A Minibinder for a DUF6984 Family Protein

An arginine stands out at the edge of this binding site, in a loop just past the end of a strand, with two glutamates directly after it. The neighbouring strands mix more glutamates with a few hydrophobic side chains. This surface belongs to the target, a DUF6984 family protein from Nitrospirillum amazonense, and its designed partner is a minibinder of 87 residues.

Target sequence: MSERALSSKELLIIRKFAERLDPGKRQILIQDMENAVVESTRANGEVIKLRINGYARPSYHGQHSYSPGGVLLDADHTEIEVVLYADENDRLLELEFIRREEGDIIEPQWNTLRFLW

Starting binder sequence: MARLILRDEDGREIVLEAVDPVVREFRKDNVRVIIRPLNDYHALVRLFDPKGRETTLDGHAFIDKKGNLVVRARDPKGDRYYLVVEQ

Structure prediction before any mutation:
Amino acid sequence: MSERALSSKELLIIRKFAERLDPGKRQILIQDMENAVVESTRANGEVIKLRINGYARPSYHGQHSYSPGGVLLDADHTEIEVVLYADENDRLLELEFIRREEGDIIEPQWNTLRFLW
Amino acid sequence: MARLILRDEDGREIVLEAVDPVVREFRKDNVRVIIRPLNDYHALVRLFDPKGRETTLDGHAFIDKKGNLVVRARDPKGDRYYLVVEQ
């Protein structure tokens, strides 16, 4: 699968996560985002794996989520949880969307994005 | 009695039976799973393999329309697990 640039919605989401971080961690996440490409996607685009130009990610890198997570509504008003992951070196790794009900994501209502807490 | 359906990233399923409904502990043979809901969105999942090795999974939890607790979890390597607790 060919790599691609992050979409405007993907960039917006990551910036929103970054806004909620301490200044040092915010700068690192923004720089990672600016150097990122979408390496691959899984689960019909619900899992978006990122590669950072100039960063050699360890093969066995661990992961943890940025806090807080995001939530937005699907077309049927079901919540979609938005999770951003970092690797064990705190470098941007993956964006995931989790529909909080059975079935595939229908059509995200991006203007409903909010953050938990 | 409550039971846990655990599906790994490859789609393999096992069904574990409740050992302690209050603590949400489930067992199938030598495999154990303990689920601790933290809030409306998160749960901790402790998975023990047949040799007793523990993996803690970072879980994203919700109650589906059938009333089942659903947890979508990741291990530290990023492998995905789906857990459904049925009453």
């Amino acid at each position: 699968m060919s790599e691609r640039a992050l979409s405007s919605k993907e960039l917006l989401i990551i910036r929103k996560f970054a806004e909620r971080l301490d200044p040092g961690k915010r700068q690192i996440l923004i720089q990672d985002m600016e150097n990122a490409v979408v390496e691959s996607t899984r689960a019909n685009g619900e899992v978006i794996k990122l590669r950072i130009n100039g960063y050699a990610r360890p093969s066995y890198h661990g992961q943890h989520s940025y806090s807080p997570g995001g939530v937005l509504l699907d077309a049927d008003h079901t919540e979609i949880e938005v999770v951003l992951y970092a690797d064990e070196n705190d470098r941007l790794l993956e964006l995931e969307f989790i529909r909080r009900e059975e079935g595939d994501i229908i059509e995200p209502q991006w203007n409903t994005l909010r953050f938990l807490w | 009695m409550a039971r846990l359906i655990l599906r790994d990233e490859d789609g393999r399923e096992i069904v574990l039976e409740a050992v302690d409904p209050v603590v949400r502990e489930f067992r199938k043979d030598n495999v154990r799973v303990i689920i601790r809901p933290l809030n409306d969105y998160h749960a901790l999942v402790r998975l023990f393999d047949p040799k007793g090795r523990e993996t803690t999974l970072d879980g994203h939890a919700f109650i589906d329309k059938k009333g089942n607790l659903v947890v979508r979890a990741r291990d530290p390597k990023g492998d995905r697990y789906y857990l459904v607790v049925e009453q």

Every structure and binding effect described here is computed, and none is measured.

The loop arginine is target R100. In the starting model, binder Y41 and F62 rest against it, while the backbones of binder D40 and A61 hydrogen-bond to it. Binder H60 and R74 face the acidic strands. Each step makes one or more swaps in the parent sequence, meaning the best binder so far, and swapped residues always belong to the binder.

1. F62->M is predicted to diminish binding sharply. F62 sits on a strand and lies against target R100 and E101, and with methionine there the binder has no reliable modelled position. Methionine is hydrophobic but flexible, which suggests that the particular shape of the phenyl ring suits these long side chains.

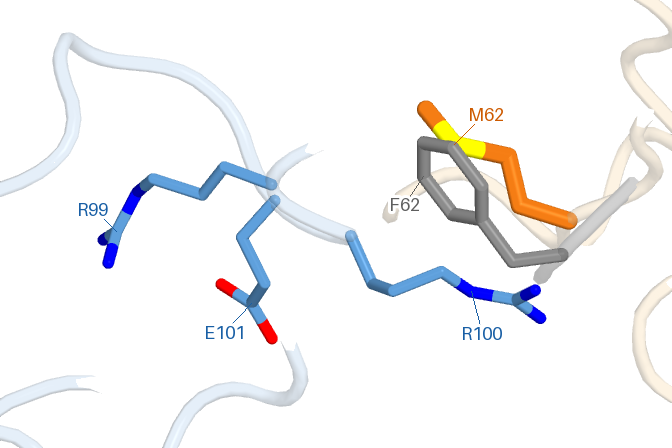
F62->M beside target R99, R100 and E101, with the old side chain gray, the new one orange and the target's residues blue. Throughout, dashed lines are the polar contacts of just the one model drawn; only those that persist from model to model count as bonds in the text.

2. With E9->H, Y41->A and R74->L, predicted binding is much weaker. In the parent sequence, E9 forms a salt bridge with target R42, Y41 lies against target V71, E79, R100 and L116, and R74 pairs with target E94 and E96. Charges and a large ring disappear together, so the loss cannot be assigned to one swap.

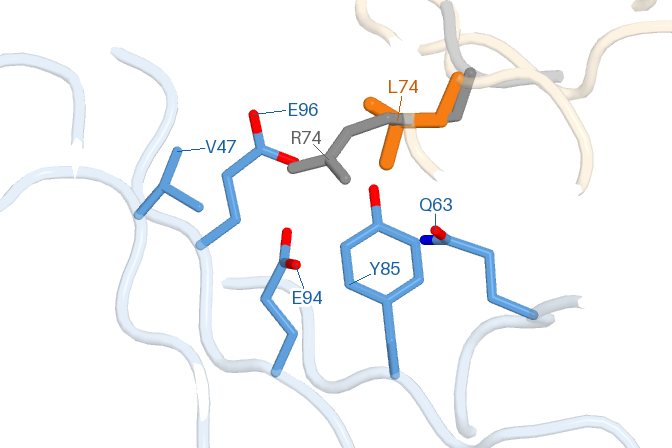
R74->L, laid onto the earlier pose, near target Y85, E94 and E96.

3. K65->Y greatly reduces predicted binding. This loop lysine rests against target E101 and hydrogen-bonds to it through the backbone. Tyrosine could in principle keep a backbone bond, so the cost may come from losing a flexible, positive side chain beside an acidic loop.

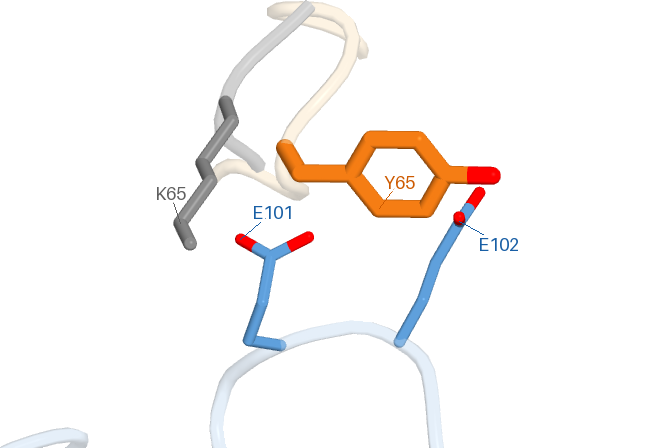
K65->Y, laid onto the earlier pose, near target E101 and E102.

4. Combining E9->S, F62->I and D75->E makes predicted binding far weaker. Serine lacks the charge that pairs with target R42, and branched isoleucine lacks the flat face that meets target R100. D75 only grazes target Q63. The result agrees with step 1, although it does not isolate position 62.

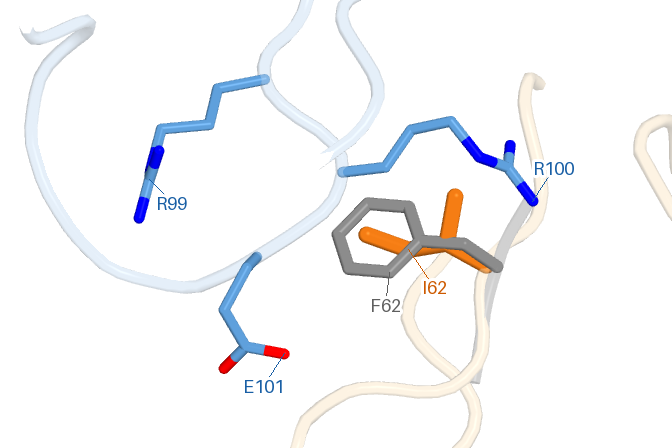
F62->I, laid onto the earlier pose, near target R99, R100 and E101.

5. Y41->A, K65->E, K66->E and D75->E are together predicted to diminish binding severely. K65 lies against target E101, and K66 forms a salt bridge with target E102. Reversing both charges probably creates repulsion, but the simultaneous removal of the Y41 ring could also account for the result.

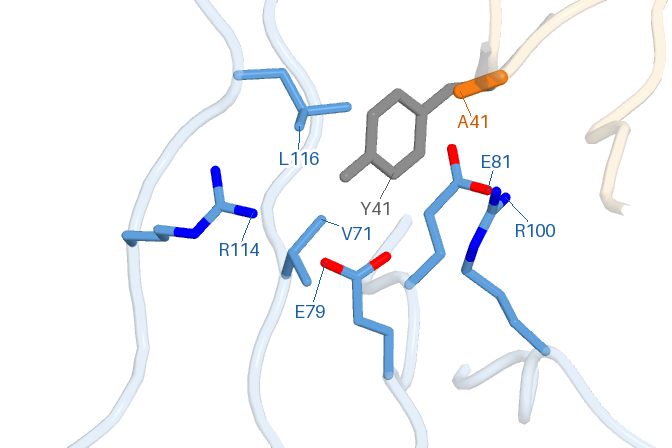
Y41->A, laid onto the earlier pose, near target V71, E79, R100 and L116.

6. After E9->K, F62->N and K66->I, predicted binding is greatly reduced. Lysine would bring a like charge toward target R42, asparagine offers target R100 little packing surface, and isoleucine cannot pair with target E102. Each is a plausible cost, and there is no dependable model of the complex to distinguish them.

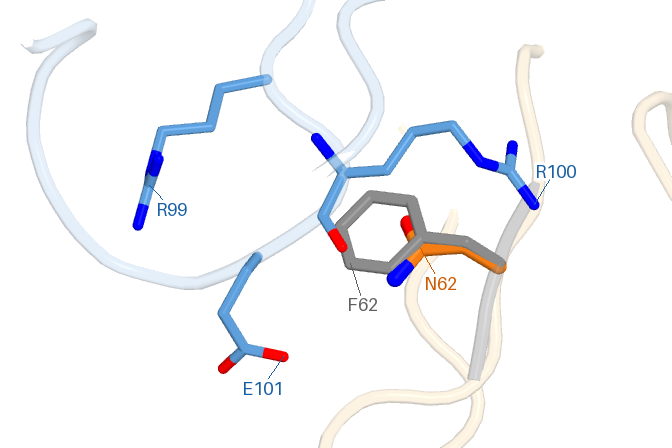
F62->N, laid onto the earlier pose, near target R99, R100 and E101.

7. E9->P, F62->W and G78->H give weaker predicted binding. Proline removes the charge facing target R42, and histidine adds bulk where the G78 backbone bonds to target Q63. The decline is smaller than in the earlier steps that change F62, perhaps because tryptophan remains aromatic, but the binder's placement is still uncertain.

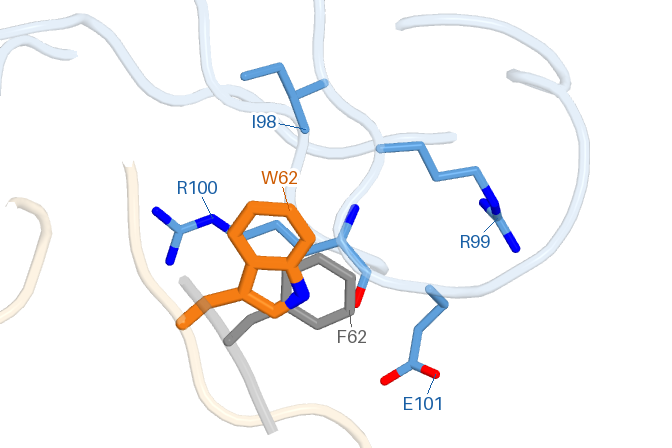
F62->W near target I98, R99, R100 and E101.

8. K65->N leaves predicted binding much weaker. Asparagine is polar, but it is shorter than lysine and offers no charge to target E101. Since a small neutral residue and the large one in step 3 both fare poorly, lysine's combination of reach and charge seems to matter.

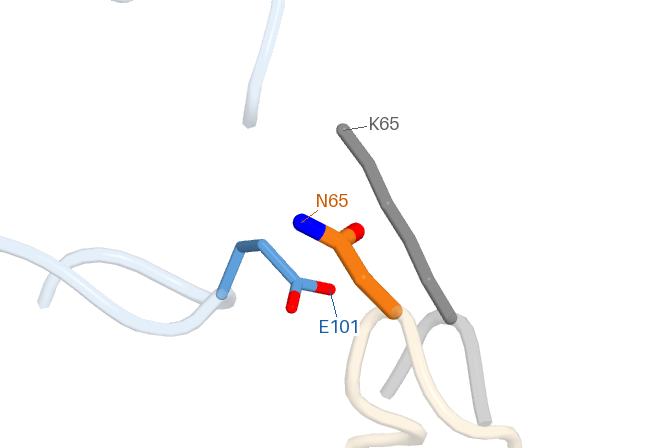
K65->N, laid onto the earlier pose, beside target E101.

9. Y41->L is predicted to diminish binding greatly. From its loop, the tyrosine covers target V71, R100 and L116 and hydrogen-bonds to target E79. Leucine has neither the ring nor the hydroxyl, so this isolated swap suggests that hydrophobicity alone is insufficient here.

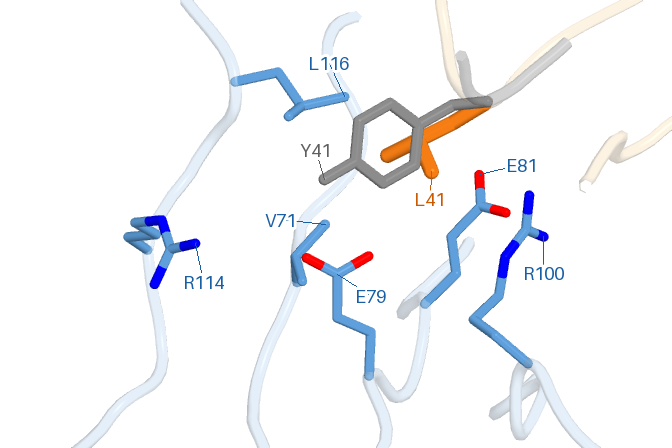
Y41->L among target V71, E79, R100 and L116.

10. With R74->K, predicted binding is far weaker. This strand arginine lies against target Y85 while bridging target E94 and E96. Lysine preserves the charge, so the likely difference is arginine's broad, flat guanidinium group, which can donate hydrogen bonds in several directions and pack beside a ring.

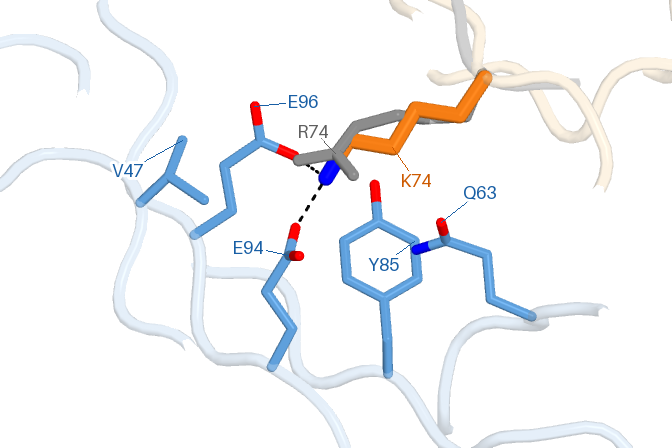
R74->K near target Y85, E94 and E96.

11. Y41->E, D64->H and K77->W sharply reduce predicted binding. D64 sits near the like charge of target E102, so replacing it might be expected to help, and K77 only brushes target Q63. Any benefit may be outweighed by trading the Y41 ring for an acid next to target E79.

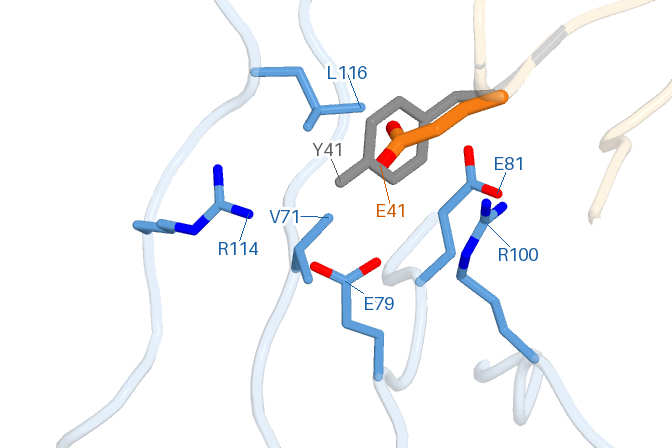
Y41->E, laid onto the earlier pose, near target E79, E81 and R100.

12. With E9->D, H60->Y and G78->T, predicted binding is essentially unchanged. D9 keeps the salt bridge to target R42. The new tyrosine retains histidine's hydrogen bond to target E81 and its packing with target V83, exchanging target I98 for S65 and Y85. Threonine loses the backbone bond to target Q63. The binder also shifts, and its D40 releases target R100. Gains and losses appear to cancel, and the starting design remains the parent sequence.

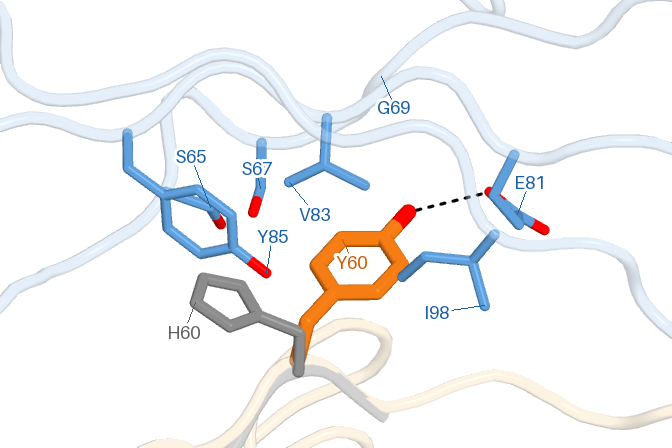
H60->Y, with the old binder laid onto the new pose, near target S65, E81, V83 and Y85.

13. Y41->W, K66->R, D75->S and R80->Y make predicted binding much weaker. Position 66 stays positive for target E102, and replacing R80 removes a like charge near target R42. Tryptophan may fit poorly in the space tyrosine occupies beside target R100, but the four effects cannot be separated.

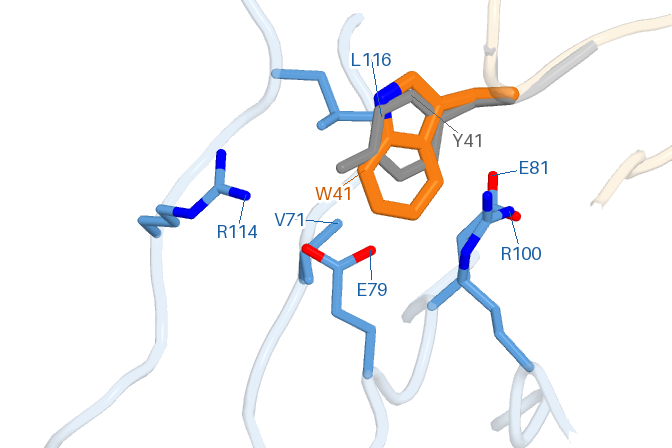
Y41->W, laid onto the earlier pose, near target V71, E79, R100 and L116.

14. L57->V is predicted to boost binding. Neither side chain at this strand position makes lasting contact with the target. Elsewhere, binder R72 gains a hydrogen bond to target Y85 and a salt bridge to target E96, while binder R74 comes near the like charge of target R42. Valine favors strands and may settle the binder's sheet, though the contacts offer no direct explanation. V57 enters the parent sequence.

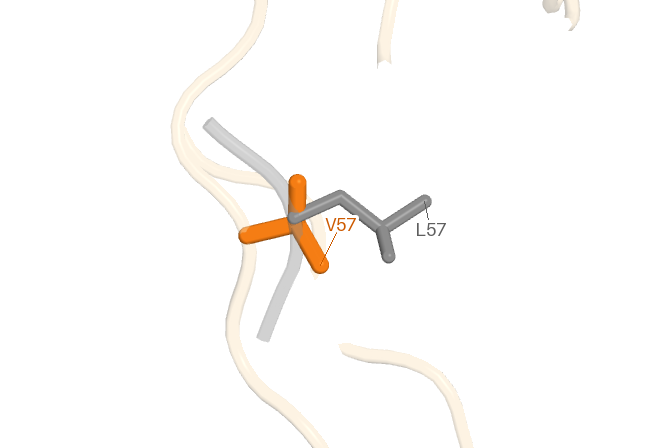
L57->V, with no target residue close enough to be drawn.

15. With E9->D, R32->K, D79->Y and V84->K, predicted binding is stronger. K84 reaches from a strand to form a salt bridge with target E102, where valine had no stable contact. D9 still pairs with target R42, Y79 gives up the aspartate's bridge to that arginine, and position 32 stays out of the interface. Binder R74 gains hydrogen bonds to target Q63 and Y85, while binder R72 loses its bond to target Y85 and binder R80 its bridge to target E46. K84 is a plausible contributor, and all four swaps carry forward.

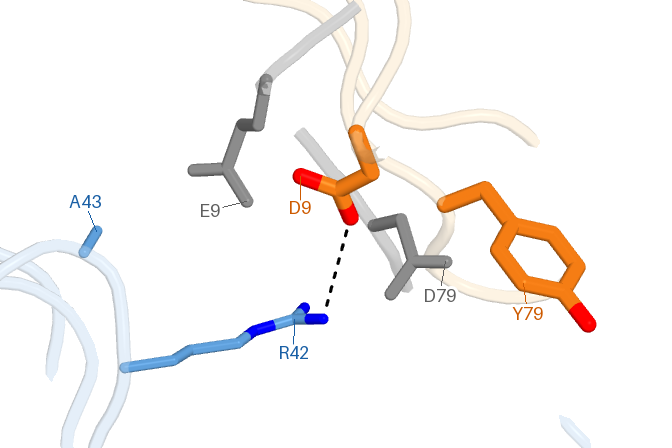
E9->D and D79->Y near target R42 and A43.

16. K84->Y greatly reduces predicted binding. Tyrosine cannot form the salt bridge with target E102, and the complex is no longer modelled reliably. This supports a role for the positive charge, although the earlier designs tolerate valine here, so the ring's bulk may also be at fault.

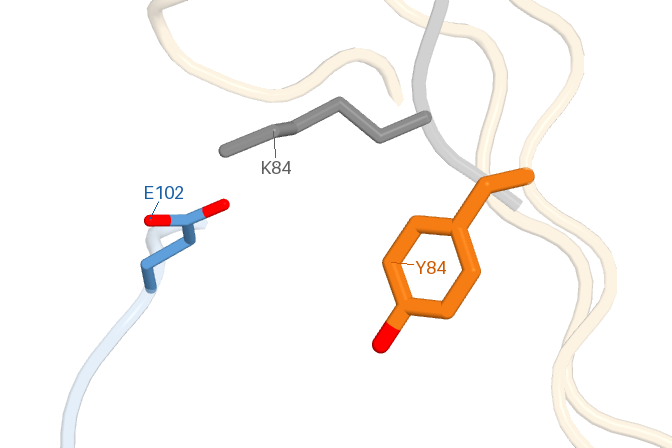
K84->Y beside target E102.

17. D40->E, Y41->V and A61->V are predicted to diminish binding steeply. All three positions touch target R100. D40 and A61 do so through backbone bonds, which larger side chains could disturb indirectly. Loss of the Y41 ring is a likely cause, given the result with leucine in step 9.

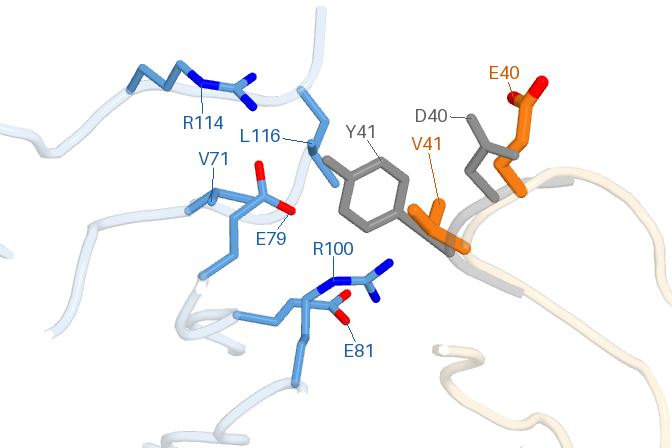
Y41->V and D40->E, laid onto the earlier pose, near target V71, E79, R100 and L116.

18. After H60->R, D64->S and K77->Y, predicted binding is improved. R60 turns histidine's hydrogen bond with target E81 into a salt bridge, bonds to target S65 and still covers target V83 and I98. S64 removes a negative charge near target E101 and E102 and hydrogen-bonds to the latter. Y77 rests against target S59 and Y60, where lysine only skimmed target H61. Binder N68 gains a bond to target E102, and binder P76 meets target Y60 and the backbone of target H61, while binder Y41 lets go of target V71, E79 and L116. Each swap has a plausible benefit, but none is tested alone. All three join the parent sequence.

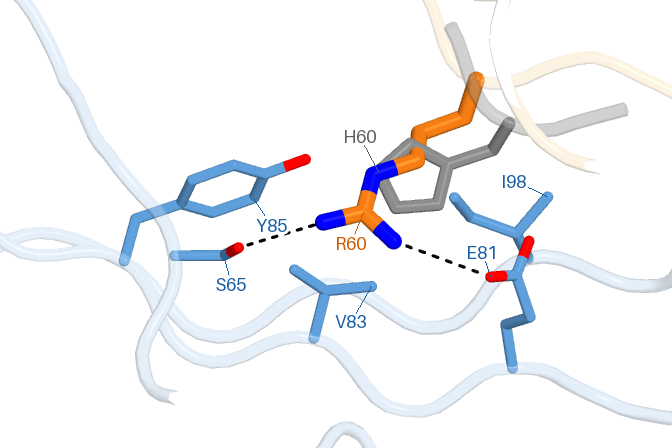
H60->R near target S65, E81, V83 and I98.

19. R74->A, Y77->W, G78->Y and R80->K leave predicted binding far weaker. Alanine cannot bridge target E94 and E96, a probable cost in light of step 10. The other swaps add bulk near target S59, Y60 and H61 and alter the side chain resting on target V47, so they may contribute too.

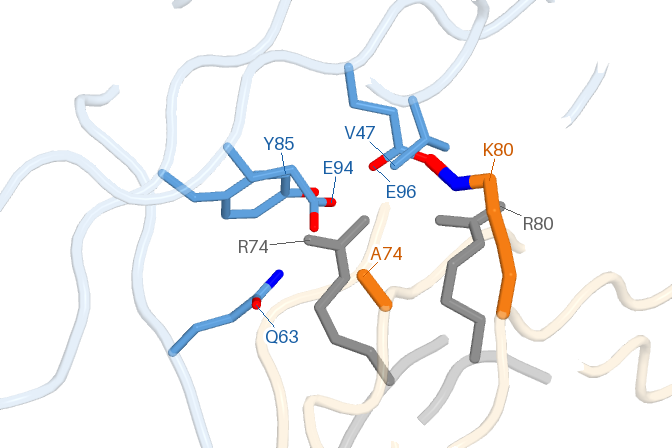
R74->A and R80->K near target V47, Y85, E94 and E96.

The best design is the one from step 18, whose predicted binding is much stronger than that of the start. It carries E9->D, R32->K, L57->V, H60->R, D64->S, K77->Y, D79->Y and V84->K, and its interface is modelled with confidence.

Final binder sequence: MARLILRDDDGREIVLEAVDPVVREFRKDNVKVIIRPLNDYHALVRLFDPKGRETTVDGRAFISKKGNLVVRARDPYGYRYYLKVEQ

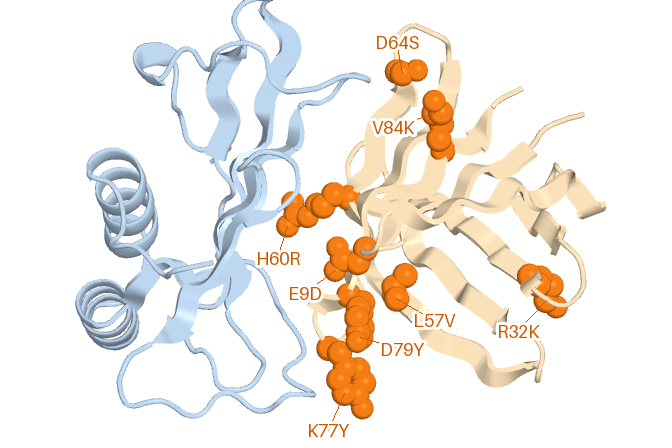
The whole final complex, with the target pale blue, the binder pale orange and side chains that differ from the start shown as orange spheres.

Against this target, the predictions favor arginines across the acidic strands: binder R74 for target E94 and E96, binder R72 for target E46 and E96, and binder R60 for target E81. Around target R100, they favor binder Y41 and F62, supported by backbone bonds from binder D40 and A61. Beside target E101 and E102, they favor lysines at binder positions 65 and 84, with neutral hydrogen-bonding residues at 64 and 68. Valine at binder position 57 appears to help indirectly.

The best model also keeps an acid at binder position 9 for target R42 and sets binder P76 and Y77 against target Y60, though the choices at 9, 60, 64 and 77 are tested only in combination. The predictions argue against acids facing the target's glutamate-rich loop and against replacing binder Y41, F62, K65, R74 or K84. Similar chemistry is no safeguard, since even methionine at 62 or lysine at 74 greatly reduces predicted binding.